Interviewer: The target is a methyl-accepting transducer domain-containing protein from Spirochaetaceae, possibly just one domain of it, and the binder is a nanobody.

Target: MAAREIPMDGVKTERQKGELSVEFAQKIVSILHEVTGGNVNVMGRGGVIIASVQTERIGSVHEGAKRIMAGEISELAVTEEMAASMTGAKAGYNGAIEFEGRRVGCIGMTGDPERAKPLQKLASVIVQEELAKEALLQERRQTLNEMADEIEGISDQIRVLAINGSIQAAKLGDKGAPFKVVVAEMSTLAGEITATLRRIRMEAEKL

Starting nanobody: EVQLVESGGGLVQAGGSLRLSCVASGIGASTDTMAWYRQPPGNERDWVATILDDWIYYADSVKGRFTVSRDNAKNTLYLQMNSLEPEDTATYYCWDIDNDIWGQGTLVTVSS

Predicted complex (target, then binder):
Amino acid sequence: MAAREIPMDGVKTERQKGELSVEFAQKIVSILHEVTGGNVNVMGRGGVIIASVQTERIGSVHEGAKRIMAGEISELAVTEEMAASMTGAKAGYNGAIEFEGRRVGCIGMTGDPERAKPLQKLASVIVQEELAKEALLQERRQTLNEMADEIEGISDQIRVLAINGSIQAAKLGDKGAPFKVVVAEMSTLAGEITATLRRIRMEAEKL
Amino acid sequence: EVQLVESGGGLVQAGGSLRLSCVASGIGASTDTMAWYRQPPGNERDWVATILDDWIYYADSVKGRFTVSRDNAKNTLYLQMNSLEPEDTATYYCWDIDNDIWGQGTLVTVSS
Repeated sequence: MAAREIPMDGVKTERQKGELSVEFAQKIVSILHEVTGGNVNVMGRGGVIIASVQTERIGSVHEGAKRIMAGEISELAVTEEMAASMTGAKAGYNGAIEFEGRRVGCIGMTGDPERAKPLQKLASVIVQEELAKEALLQERRQTLNEMADEIEGISDQIRVLAINGSIQAAKLGDKGAPFKVVVAEMSTLAGEITATLRRIRMEAEKL
Repeated sequence: EVQLVESGGGLVQAGGSLRLSCVASGIGASTDTMAWYRQPPGNERDWVATILDDWIYYADSVKGRFTVSRDNAKNTLYLQMNSLEPEDTATYYCWDIDNDIWGQGTLVTVSS
């Protein structure tokens, strides 16, 4: 559970793409803790612990994870003896999380490294599957919104045509009566398209 | 080539306040991922606070008393320390985590 303070200068900073969000990391810790019963840590940029069963560690830097996130190593077994001489680390096994060709984070299991290693490897697979799921949902959201934007543009063109057609029909007097019907139908259709687009955008938000 | 300079340390009575500054300079300097650590006399360096983009984390021992802020235009990280206790006596360091660069530190002494 990461503590969040009020932004310092009121300026919102965008999160870099390909990095684990704190919210996702908390979800992963919860899932893996339920499955393994163990202490799970997720580390982000710089080896900063962004989620942990041990909430007092959140925000501190795990020395081994810093090396992993810098690309110096891809995994690290930490014995109790090693942990005594390391900053922010406890005995366990830590490994990189790779997604779409990028090192997006690091996940560690606390405990005896020999026992922690297979659990960490399984955790890495679970995390990669969850990342793939989240990426798919984000892609679907984006696709739906882009399609809605395109259709909205077409609907706007239909409205312009309907307005211009209404003007021409009025100029024709009685001879324009059949065209007034067609123009009214065009306006109705554009309205129905707009209503459908609102529902599509609502469904995209649910993803 | 990134350099960090801490300032604002000094002697203060218990219950008092101090504001530390850490100015980052040089090519590649930023305040995106930085931390405050402190080293009490004769002891190991202890974690105080971390800023990771728009997230700020505090050690339990300082939570509610210390506040981190930054001024991106000046590449400066601040540590506002209120309700200071003698146990807060230490040399305070800022750390640019991404560049792995430490400042030289600024001494804070809290008298009883």

How does the starting design sit?

Designer: The structures and outcomes here are all computed, with binding judged from predicted complexes rather than measured. Numbering runs sequentially along each chain, not by an antibody scheme.

The binder's CDR2 and framework W47 lie against the target's strand residues R45 and V48 and its loop from I58 to S60, with binder W55 reaching helix residue V22. CDR1 hydrogen-bonds to target R45 through T33, while CDR3 meets target R45, G46, V61 and K66.

Interviewer: The first trial is T50F in CDR2. The threonine rests on target V48 and G59 and hydrogen-bonds to the G59 backbone. What happens?

Designer: The modelled interaction gets much weaker, and no reliable pose emerges. Phenylalanine cannot make that hydrogen bond and is probably too bulky so close to the target's backbone.

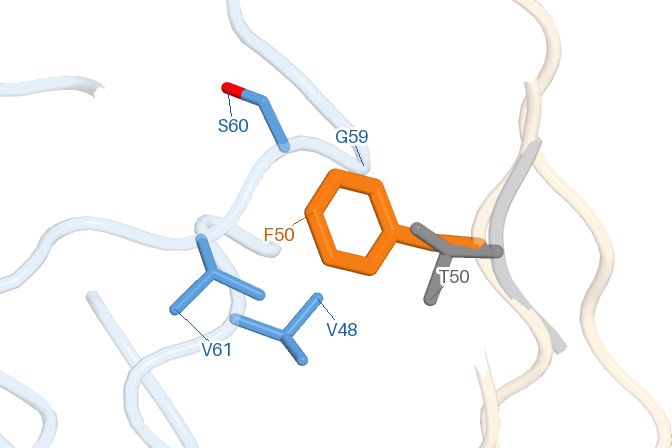
T50F overlaid on the earlier pose near target V48 and G59, with the old side chain gray, the new one orange and target residues blue. These views use one predicted model apiece and draw its polar contacts as dashes; the description keeps to bonds found in a majority of the models.

Interviewer: What about I97K in CDR3, where isoleucine touches target G46 and V61?

Designer: Predicted binding falls sharply, leaving the placement uncertain. Lysine likely brings an unwelcome charge to a nonpolar contact near the target's positive R45 and K66.

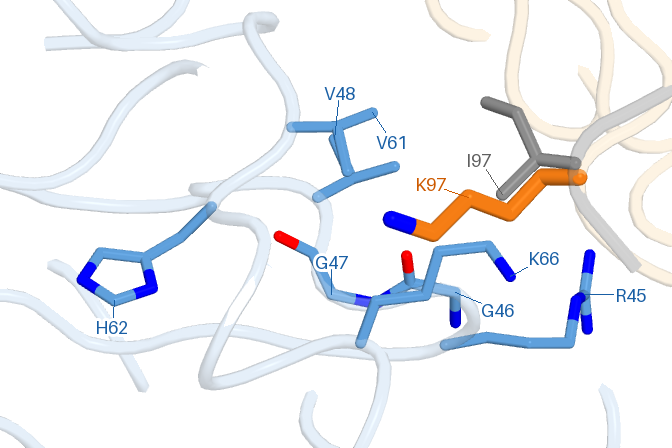
I97K overlaid on the earlier pose, with target R45, G46, V61 and K66.

Interviewer: Y57F removes a hydroxyl from the CDR2 ring lying on target I58 and G59. How does it fare?

Designer: The modelled interaction gets stronger, and this becomes the current lead. The pose shifts, but phenylalanine still covers I58 and G59. The site may prefer a wholly nonpolar ring, though those contacts alone don't explain the gain.

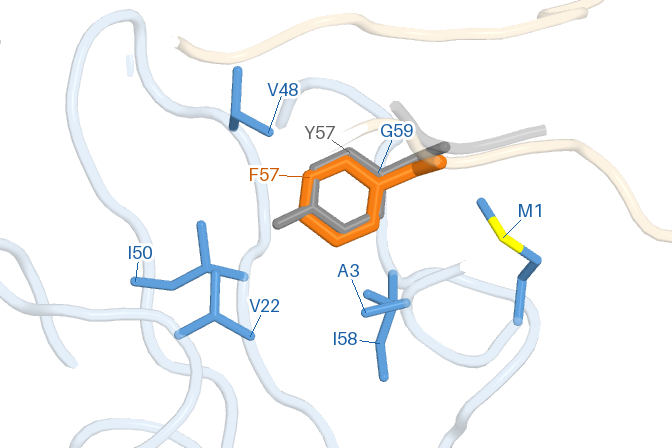
Y57F beside target V22, V48, I58 and G59.

Interviewer: Next is L52I, also in CDR2. The leucine sits against target R45 and V48.

Designer: That greatly weakens the modelled interaction, and the binder finds no convincing position. Isoleucine is the same size but branches nearer the backbone, which may fit poorly here.

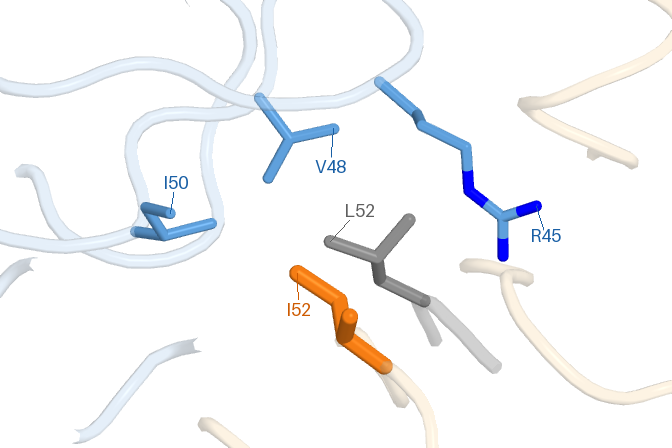
L52I with target R45, V48 and I50.

Interviewer: And F57M, replacing the ring on target I58 and G59 with a flexible chain?

Designer: The interaction comes out far weaker in the model. Methionine reaches the same residues, but the pose moves: binder L52 leaves target V48, and binder D98 stops packing on target R45. A flat, rigid ring probably helps seat the whole nanobody.

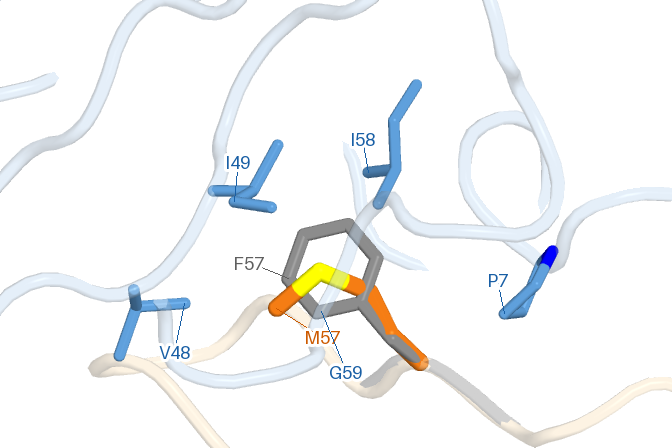
F57M near target I58 and G59, with the old binder overlaid on the new pose.

Interviewer: L52V shortens the leucine that touches target R45 and V48. What follows?

Designer: A weaker modelled interaction. Valine keeps V48 but loses R45, and a new salt bridge from binder D32 to that arginine doesn't compensate. The shorter, branched side chain seems to cover too little surface.

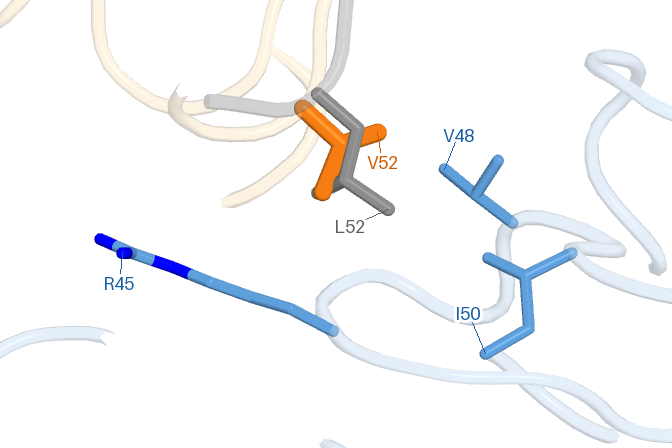
L52V with target R45, V48 and I50.

Interviewer: In CDR2, D53 forms a salt bridge with target R45 but sits near the similarly charged target E19. What does D53H do?

Designer: Predicted binding is about the same, so the current lead stays. Histidine touches target Q16 and hydrogen-bonds to E19, and binder D32 meets target R15. However, the salt bridge goes, as does binder T33's hydrogen bond to R45. The gains and losses plausibly cancel.

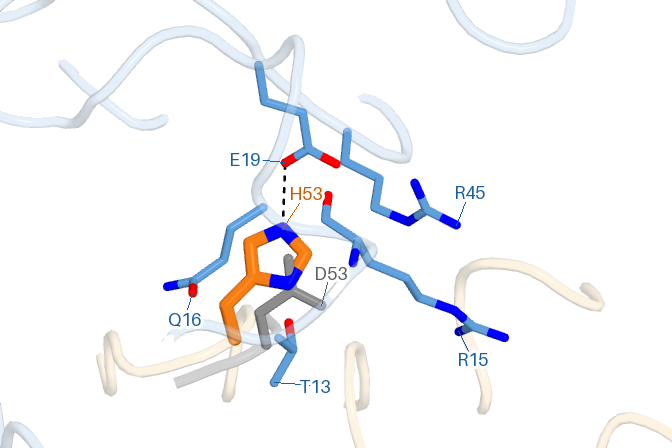
D53H among target R15, Q16, E19 and R45.

Interviewer: L52Y puts an aromatic ring where leucine meets target R45 and V48. What comes of it?

Designer: It strengthens the modelled interaction and joins F57 in the current lead. Tyrosine spreads over target V22, G44, R45, V48 and I50 and hydrogen-bonds to the R45 backbone. The pose shifts, bringing binder W55 against target R4 and E23. Binder T50 leaves target V48, I97 leaves target V61, and D98 meets target R45 through a salt bridge instead of packing. The ring likely fills space that the aliphatic residues leave empty.

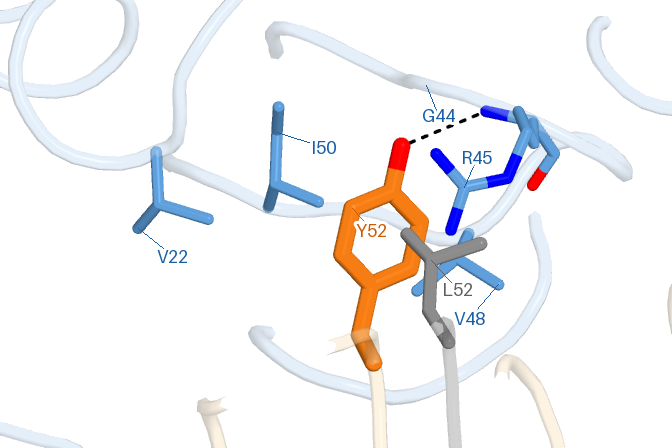
L52Y among target V22, G44, R45, V48 and I50.

Interviewer: Now T50P. The threonine still touches target G59 and bonds to its backbone.

Designer: The modelled interaction is much weaker, with no dependable pose. Proline, like phenylalanine, lacks the hydroxyl for that bond, and it may also distort the binder's backbone.

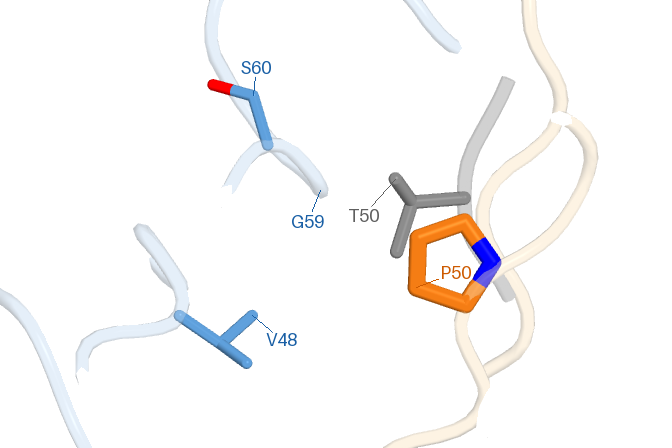
T50P with target V48, G59 and S60.

Interviewer: What does I97K do on the current lead, where isoleucine lies on target G46 and V48?

Designer: Again the predicted interaction weakens greatly, and the binder's position is unresolved. In either pose, this patch appears to suit a hydrophobic side chain over a positive one.

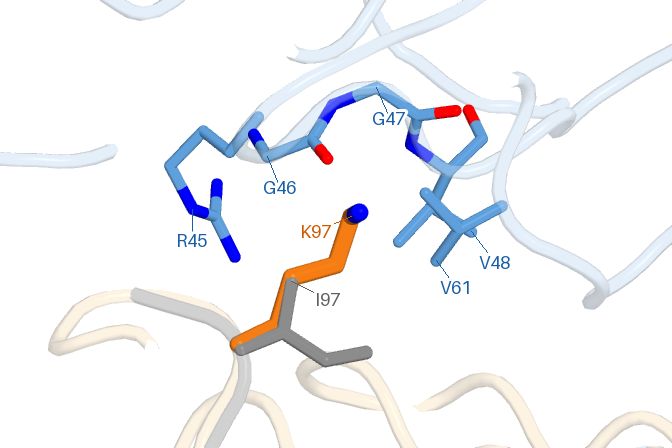
I97K overlaid on the preceding pose, with target R45, G46, V48 and V61.

Interviewer: D98Q neutralizes the CDR3 aspartate that forms a salt bridge with target R45. What is the effect?

Designer: The modelled interaction holds steady, and the edit isn't kept. Glutamine lies against R45, while binder I97 regains target V61, perhaps offsetting the lost charge pairing.

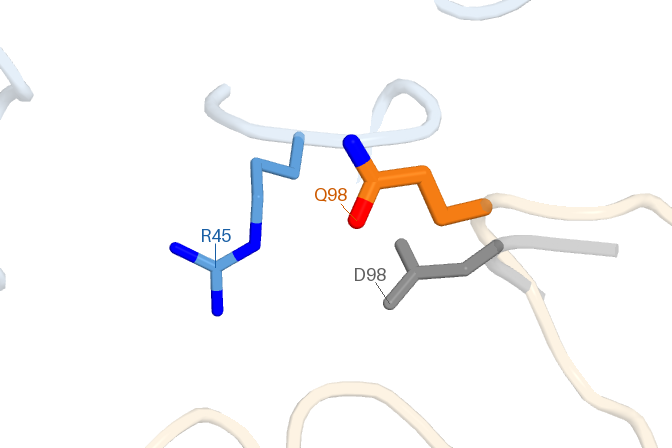
D98Q beside target R45.

Interviewer: And D98N, replacing that same salt-bridging aspartate with a shorter amide?

Designer: Essentially no change in predicted binding, so aspartate stays. Asparagine only grazes target R45 and G46, and binder I97 again reaches target V61. Both amides suggest this salt bridge is dispensable.

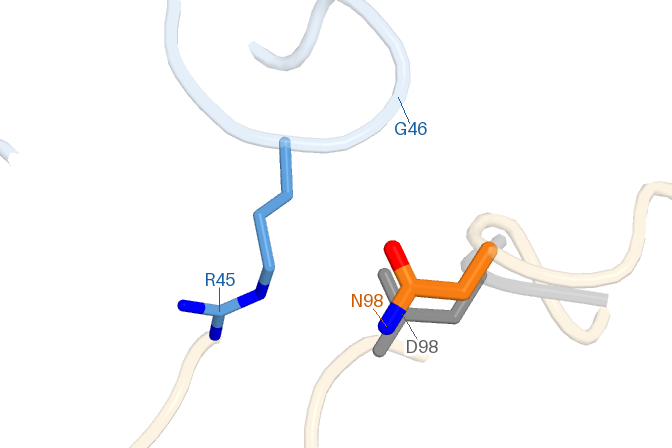
D98N beside target R45 and G46.

Interviewer: In CDR1, D32 only brushes target R45. How about D32Y?

Designer: The modelled interaction is comparable, and the current lead stands. Tyrosine settles against target R15, while binder I56 loses contact with target E5. This looks like an even exchange at the interface's edge.

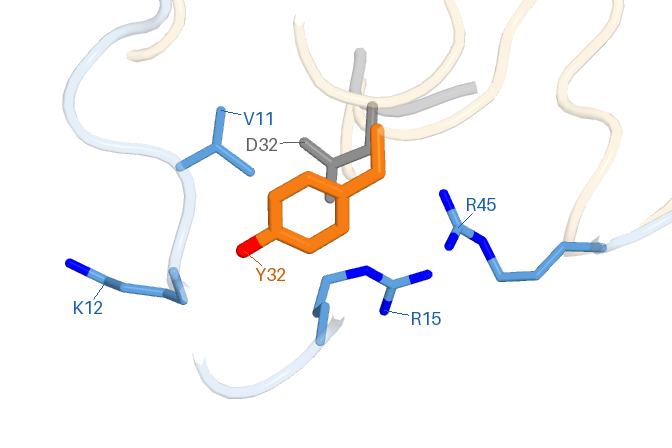
D32Y with target V11, K12, R15 and R45.

Interviewer: Y52Q replaces the tyrosine that covers target V22, G44, R45, V48 and I50 and bonds to the R45 backbone. What happens?

Designer: The modelled interaction becomes far weaker. Glutamine keeps the hydrogen bond but loses the packing. As the pose shifts, binder W55, I56 and F57 lose their contacts with target R4, A3 and A2 respectively, although binder T50 gains packing on target V48 and D100 on target K66. Evidently that bond alone is insufficient, and the ring's coverage probably matters most.

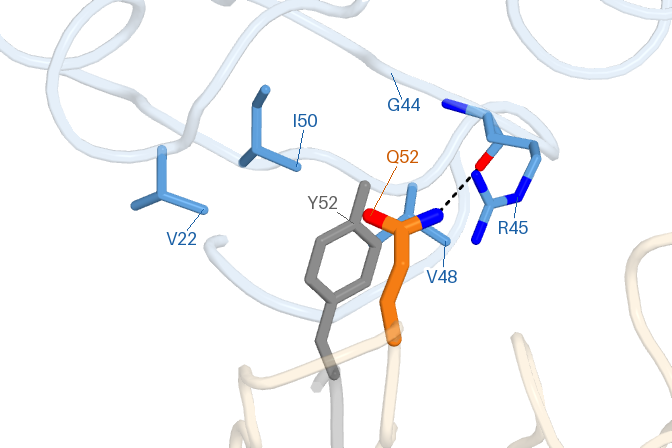
Y52Q among target V22, G44, R45, V48 and I50.

Interviewer: I56V trims a CDR2 residue that touches target E5 and makes a backbone-to-backbone hydrogen bond with target A3. How does it compare?

Designer: Predicted binding stays roughly level, and isoleucine is retained. Valine makes only faint contact with A3, so this position's contacts with the target's N-terminal loop may contribute little.

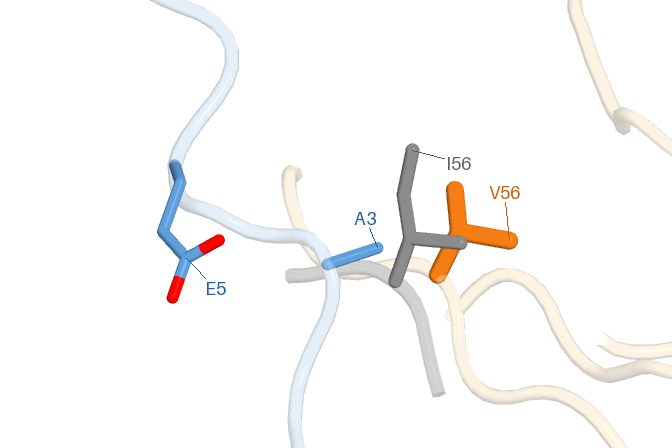
I56V beside target A3 and E5.

Interviewer: Which design is best overall?

Designer: The one carrying L52Y+Y57F. Its modelled interaction is much stronger than the starting design's, and its interface is predicted with confidence.

Final nanobody: EVQLVESGGGLVQAGGSLRLSCVASGIGASTDTMAWYRQPPGNERDWVATIYDDWIFYADSVKGRFTVSRDNAKNTLYLQMNSLEPEDTATYYCWDIDNDIWGQGTLVTVSS

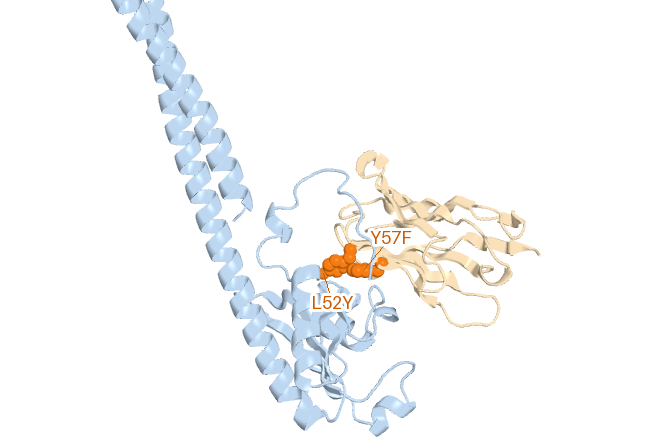
The final complex, with the target pale blue, the binder pale orange and the side chains changed by L52Y+Y57F as orange spheres.

Interviewer: What does this target want from a binder?

Designer: The predictions favor an interface centered on CDR2. They favor tyrosine at binder position 52, covering the target surface around V22, R45, V48 and I50, and phenylalanine at 57, lying on target I58 and G59. Position 50 does best with threonine's small hydrogen-bonding side chain against target G59, and 97 with hydrophobic isoleucine near target G46 and V48. Binder W47, W55, W95 and D100 also make contacts, but no trial tests them.

Binder positions 32, 53, 56 and 98 tolerate the substitutions tried, with no clear predicted gain. The changes to avoid are phenylalanine or proline at 50, lysine at 97, methionine at 57, and isoleucine, valine or glutamine at 52. In these models, well-fitted rings at the center count for more than adjusting the charges around them.